The starting design is an 86-residue minibinder whose three helices lie against a mostly helical surface of YhcG, a putative bacterial nuclease.

Target sequence: MNEKFYNEIKNILNMARNKVYKMANFAMVEAYWNIGKSIIEEQGGNEKAEYGTGLLKELSKQMTQDFGKGFTVTNLKYMRQFYLMFPNGHALRDELSWTHYRLLIKVENDNAREFYMQEAVKSQWSTRQLERQINSFFYER

Starting binder: DLLDTFRKAAQFFSEARPFFSDDEKRKLRRVAKRAIRAGKAALALLDSSDGGGDDDERRRRRIGIEALLETLYEILELLEEDEEDQ

Computed backbone of the complex, before any changes:
Amino acid sequence: MNEKFYNEIKNILNMARNKVYKMANFAMVEAYWNIGKSIIEEQGGNEKAEYGTGLLKELSKQMTQDFGKGFTVTNLKYMRQFYLMFPNGHALRDELSWTHYRLLIKVENDNAREFYMQEAVKSQWSTRQLERQINSFFYER
Amino acid sequence: DLLDTFRKAAQFFSEARPFFSDDEKRKLRRVAKRAIRAGKAALALLDSSDGGGDDDERRRRRIGIEALLETLYEILELLEEDEEDQ
């Protein structure tokens, strides 16, 4: 068996598997973005978290009952914040997982957040690597 | 185009699935189920937030979410076929 040829076939299959996983993860990210947008629209565009606390508790109960797990108040807050921080849904990157985005929404500075997003895509950072770069204040160079 | 990318991924999975390990299929099934729950919830919220938003934008969002769900259901269906045999 030609070892080089076999390795080429394995690489093609690995890339195919990664593409399917990436698609499924990004579908989840897109759905969470839309949930966040709908939450903000229901609040009339109001960004004040305190006014939305009762709404999110009630929504969490309803969504969990109707659709199952994953809709805790904490997760809904992340989805809401996700939309606020990334309001252009077309600019979302399918190279990044939900965990990447949960780290990015913790970055308060808009320019730093954009920098970390672009670097994570370009350098193919894992979520652990992205977290280290954010915690080390790499942007502030 | 994102919708086209999703459709191609489901078709690609259908053709490549004999080369996925059981663990890889199990992980994909878990992610697909999570994504389906999120997509269904997103649709329900979109439909209930009819308070005068841009109708064209809401229609495009609905079409996009429905396309994601169709793709995810197709992948999940194929995964369930592989799971039962044996």

The binder's first helix meets target residues from L13 to E30. Its second runs from target R17 and Y21 toward a loop carrying F67 and F71, and its third reaches a polar target patch of N34, K37, S38 and E41. All structures and binding effects here are computed predictions, not laboratory measurements. Each step is compared with the parent sequence, the best design up to that point.

## Step 1: F19T+A41F

With F19T+A41F, predicted affinity falls sharply. In the parent sequence, F19 of the first helix rests on target L13 and forms a backbone hydrogen bond with R17, while A41 of the second sits against target F67 and F71. The variant cannot be placed reliably on the target. Lost aromatic packing at 19 and crowding at 41 are both plausible, but their effects cannot be separated.

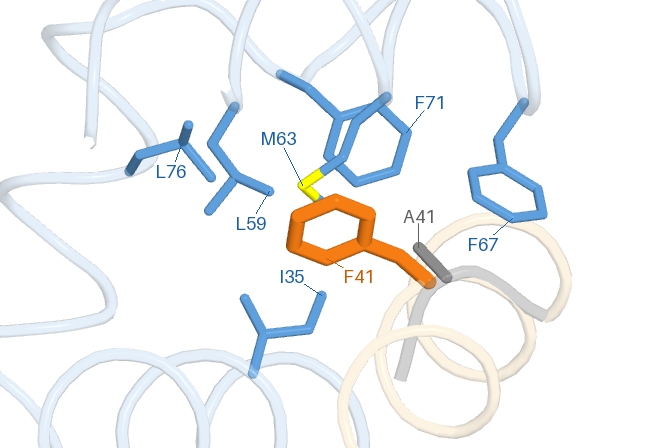
A41F laid onto the parent's pose near target I35, F67 and F71, with the old side chain gray, the new one orange and target residues blue. These views use one predicted model apiece and draw its polar contacts as dashes; the text follows the consensus of the predictions, so the two can differ.

## Step 2: G53S

G53S leaves predicted affinity about the same and is not kept. Neither glycine nor serine at this binder loop position stays in touch with the target, so the added hydroxyl probably has little to offer.

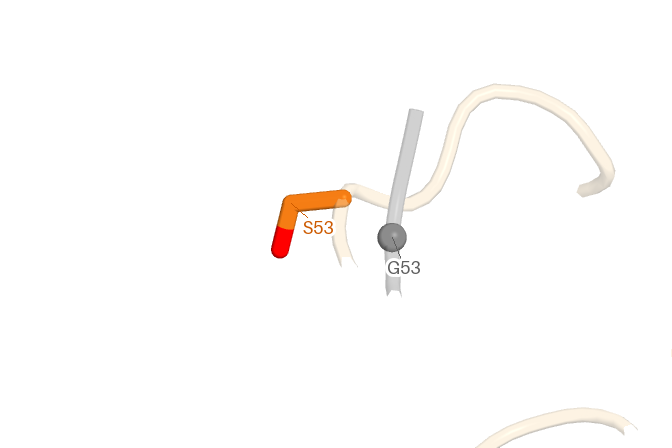
G53S, with no target residue close enough to draw.

## Step 3: L28Y

L28Y ranks far worse. Leucine in the binder's second helix lies against target V20 and Y21, whereas tyrosine keeps only Y21. Binder F12, F20 and V31 also lose their respective contacts with target A16, V20 and N25, suggesting that the larger ring pushes neighboring surfaces apart.

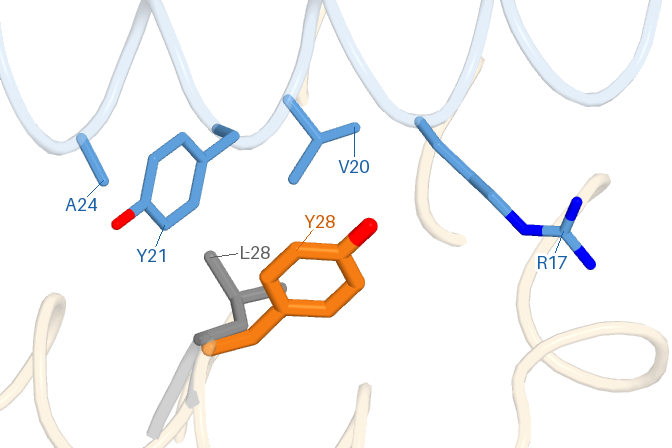
L28Y among target R17, V20, Y21 and A24.

## Step 4: R34K

The ranking hardly moves with R34K, and the parent sequence stands. Both side chains lean on target M28 from the second helix, probably through the hydrocarbon stem that arginine and lysine have in common.

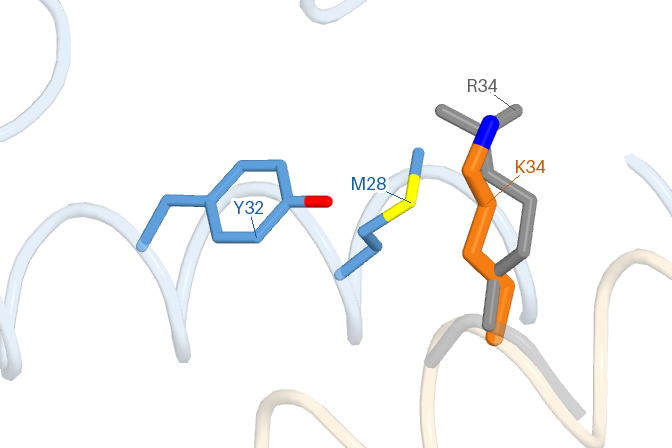
R34K beside target M28 and Y32.

## Step 5: R61K

R61K is predicted to destabilize the complex greatly. From the third helix, arginine hydrogen-bonds to target S38 and to the backbone and side chain of N34. It also forms a salt bridge with target E41 and lies against K37 despite their like charges. Lysine merely rests on N34, and binder I65 and T71 lose their packing. Positive charge alone seems insufficient: a lysine amine cannot donate hydrogen bonds across the same span as arginine's broad guanidinium group.

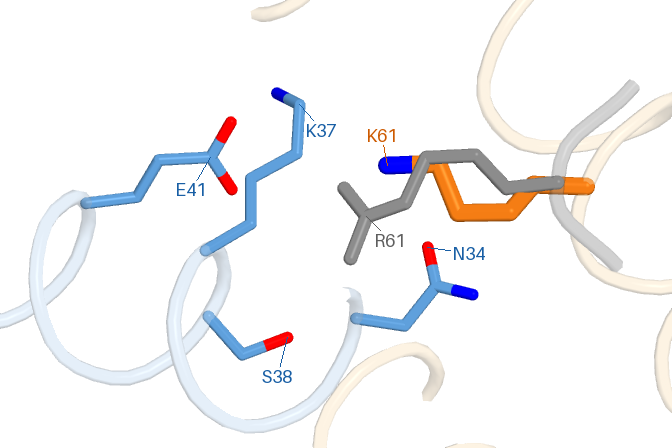
R61K facing target N34, K37, S38 and E41.

## Step 6: G39A

Predicted affinity is essentially unchanged by G39A, so glycine stays. Alanine generally favors a helix, but either residue at this second-helix position only grazes target A31.

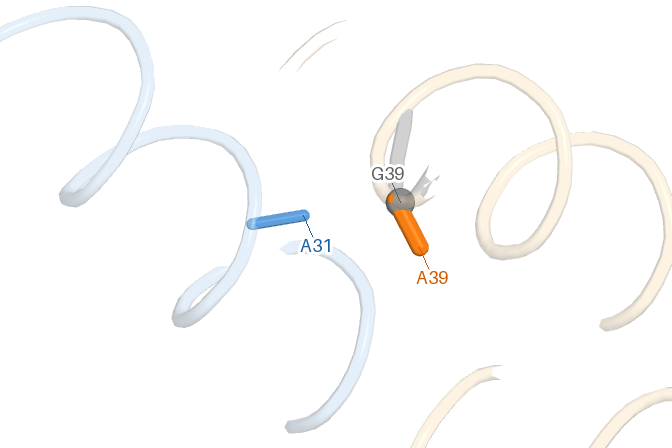
G39A near target A31.

## Step 7: A38S

A38S lowers predicted affinity. Both residues sit against target Y32 from the second helix, so the contacts alone do not explain the decline. One possibility is that the serine hydroxyl gives up water without finding a hydrogen-bond partner.

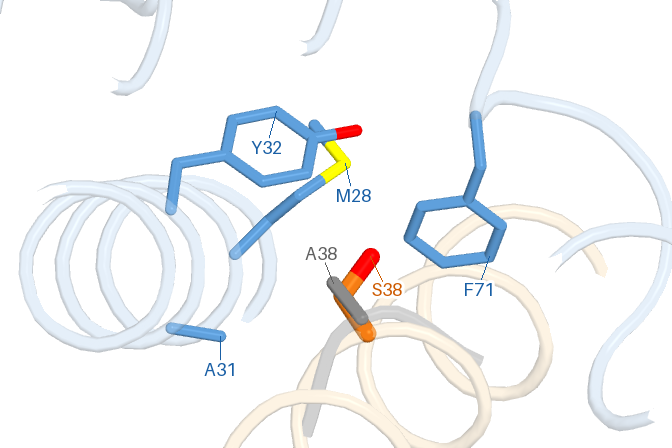
A38S among target M28, A31, Y32 and F71.

## Step 8: L45I

L45I ranks worse, leaving the starting design as the parent sequence. Leucine in the second helix nestles against target I35, S38 and M63. Isoleucine keeps these and adds target L59, but touching more residues need not mean fitting better. Its branch next to the backbone may suit this helical site less well.

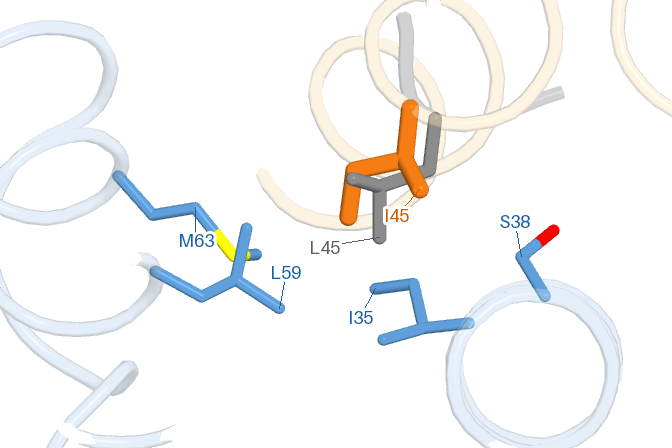
L45I against target I35, S38, L59 and M63.

## Step 9: L68K

Predicted affinity rises with L68K, which enters the parent sequence. Lysine preserves leucine's contact from the third helix to target A27 and adds a salt bridge with target E30. Elsewhere, binder T5 gains target M23 as T71 loses it, and binder F20 leaves target V20. The likely benefit is a side chain whose stem packs while its tip reaches an opposite charge.

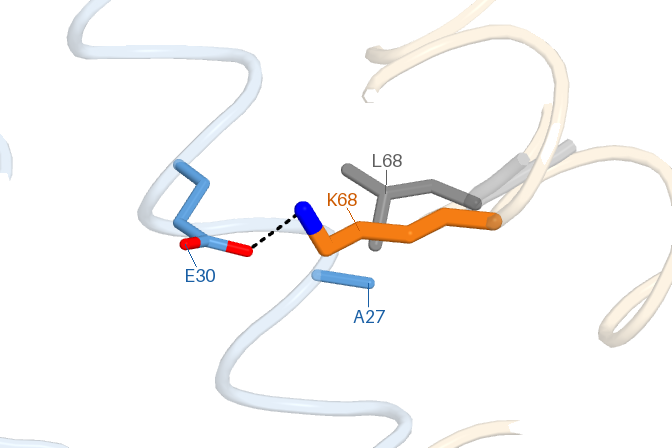
L68K beside target A27 and E30.

## Step 10: F12Q

F12Q ranks better and is carried forward. In the current parent sequence, this first-helix phenylalanine lies against target K19, whereas glutamine only brushes target A16. Binder L2 gains target F26 and binder A9 gains K19 and V20, although binder F6 loses A27. Removing the bulky ring may let the helix settle more favorably.

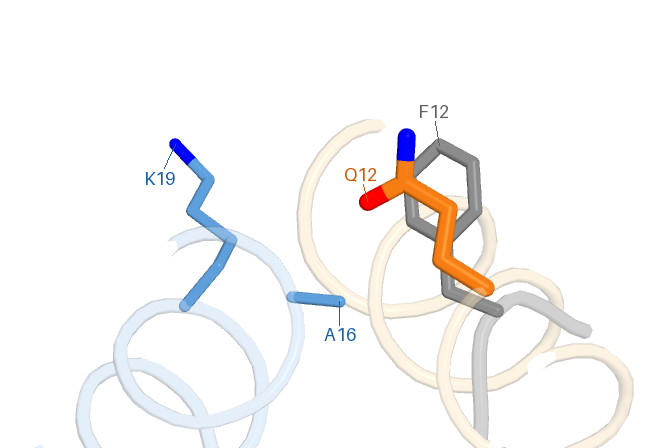
F12Q near target A16 and K19.

## Step 11: E24R

E24R sends predicted affinity steeply down. Glutamate in the second helix lies against target R17, with which it also formed a salt bridge in the starting design. The variant has no dependable modelled placement. Repulsion between the new arginine and target R17 is a reasonable inference.

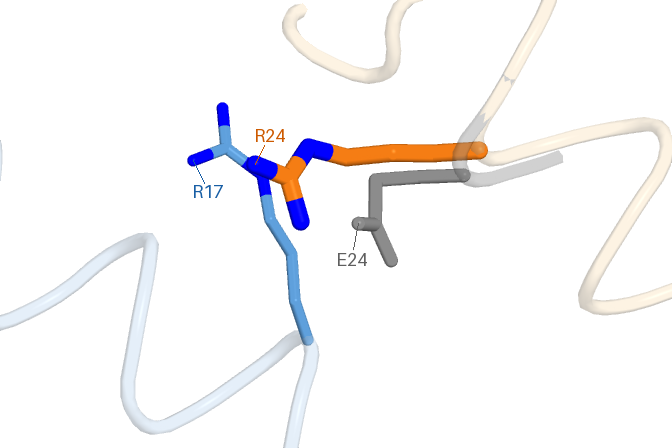
E24R laid onto the parent's pose beside target R17.

## Step 12: A16L+V31I

Together, A16L+V31I are predicted to stabilize the complex, and both join the parent sequence. In the first helix, binder A16 only skims target L13 and A16, while leucine reaches far enough to pack against L13. In the second, isoleucine retains valine's contacts with target Y21, A24 and N25. Binder Q12 and A38 gain packing on target A16 and M28 respectively, and binder E24 regains a backbone hydrogen bond with Y21. Fuller hydrophobic packing could explain the gain, though neither mutation can be credited alone.

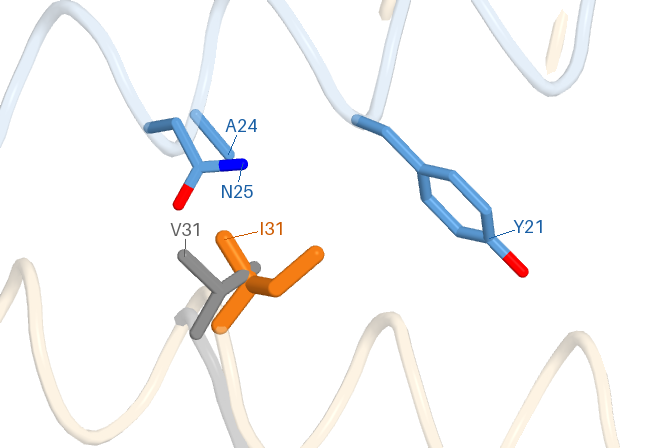
V31I against target Y21, A24 and N25.

## Step 13: F6W

F6W ranks worse and is dropped. Phenylalanine in the first helix covers target M23 and A24, while tryptophan covers M23 and A27. Binder A9 gains M23, but binder L2 loses target M23, F26 and D94. The larger ring may dislodge the beginning of the helix.

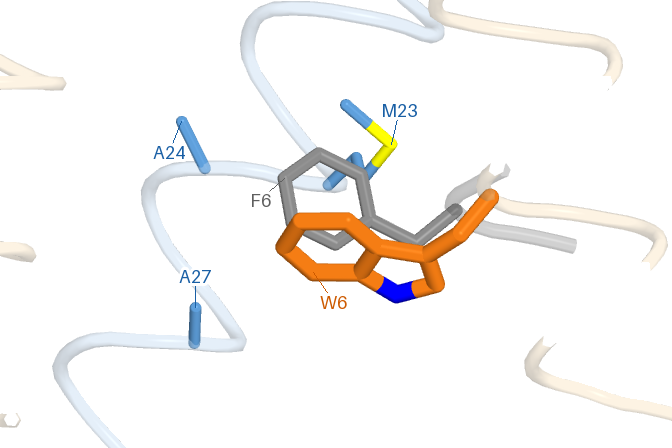
F6W beside target M23, A24 and A27.

## Step 14: I65V

I65V ranks about level with the parent sequence and is not adopted. Isoleucine in the third helix rests on target N34, which the shorter valine scarcely reaches. That packing appears to contribute little.

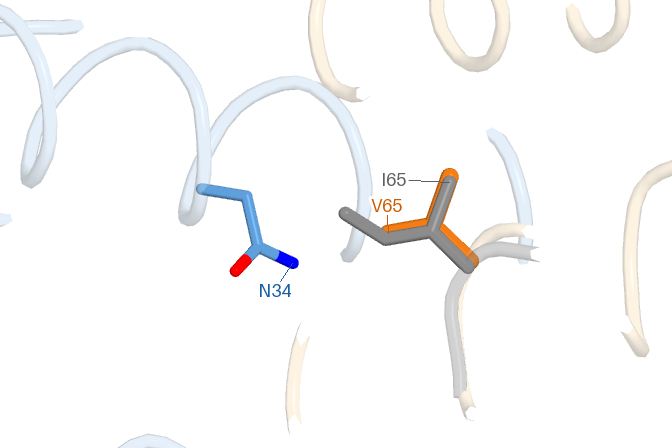
I65V near target N34.

## Step 15: F13Y+E57L

Predicted affinity falls with F13Y+E57L, and neither is kept. Either ring at first-helix position 13 contacts target V20. In the third helix, E57 forms a salt bridge with target K37 while lying near the like-charged E41, and leucine makes no lasting contact. Binder A9, L16 and F19 gain contacts, but L2 loses target M23, F26 and D94. The missing salt bridge or the rearranged first helix could be responsible.

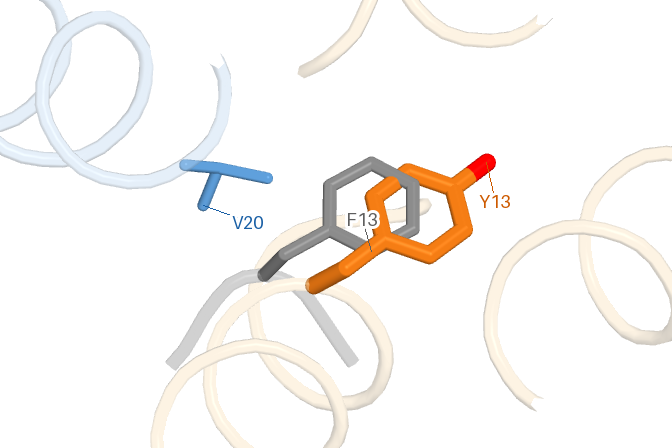
F13Y from the paired mutation, beside target V20.

## Step 16: F13Y

On its own, F13Y also ranks worse and is discarded. Tyrosine now makes only glancing contact with target V20. Binder L2 loses target M23 and D94, F6 trades target A24 for A27, and binder A9 and L16 gain target M23 and A16 respectively. The added hydroxyl seems poorly suited to this nonpolar site. F13Y could therefore account for the previous decline, leaving the effect of E57L unresolved.

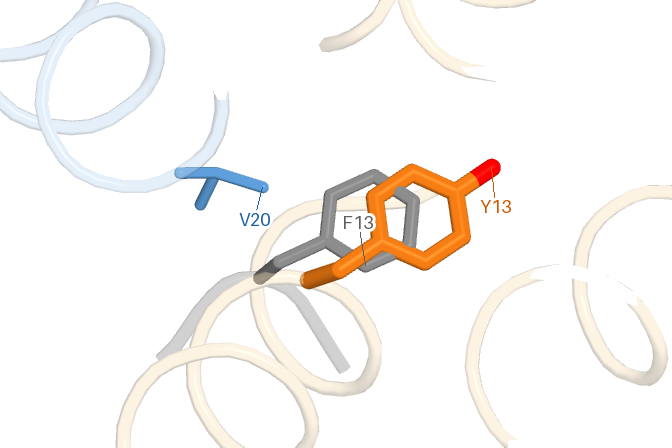
F13Y alone, beside target V20.

## The resulting design

The best design comes from step 12. It carries F12Q+A16L+V31I+L68K, ranks far better than the start and has a confidently predicted interface.

Final binder: DLLDTFRKAAQQFSELRPFFSDDEKRKLRRIAKRAIRAGKAALALLDSSDGGGDDDERRRRRIGIEAKLETLYEILELLEEDEEDQ

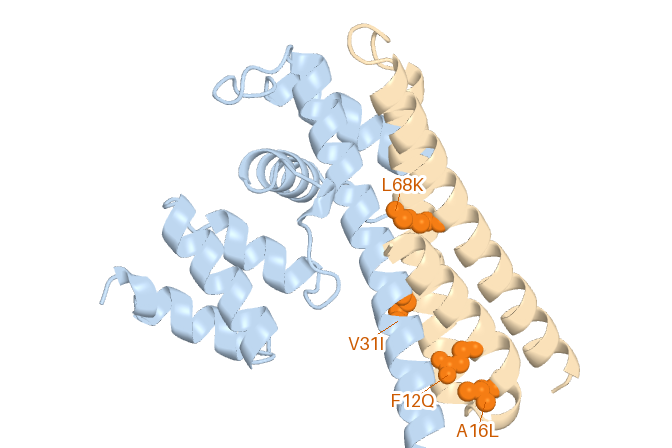
The final complex, with the target pale blue, the binder pale orange and side chains that differ from the start as orange spheres.

## What this target wants

The predictions favor closely fitted nonpolar side chains along the binder's first two helices: F6 on target M23 and A24, F13 on V20, L28 on V20 and Y21, a small A38 on Y32, and L45 on I35 and M63. Binder L16 and I31 are favored as a pair, and glutamine is preferred to phenylalanine at position 12.

Around this packing, they favor specific polar partners: binder E24 for target R17, K68 for target E30, and R61, which lysine does not replace, for target N34, S38 and E41. The modest changes tried at binder positions 34, 39, 53 and 65 make little predicted difference.

The models argue against larger rings at binder positions 6 and 28, hydroxyls at 13 and 38, isoleucine at 45, arginine at 24, and the combination F19T+A41F.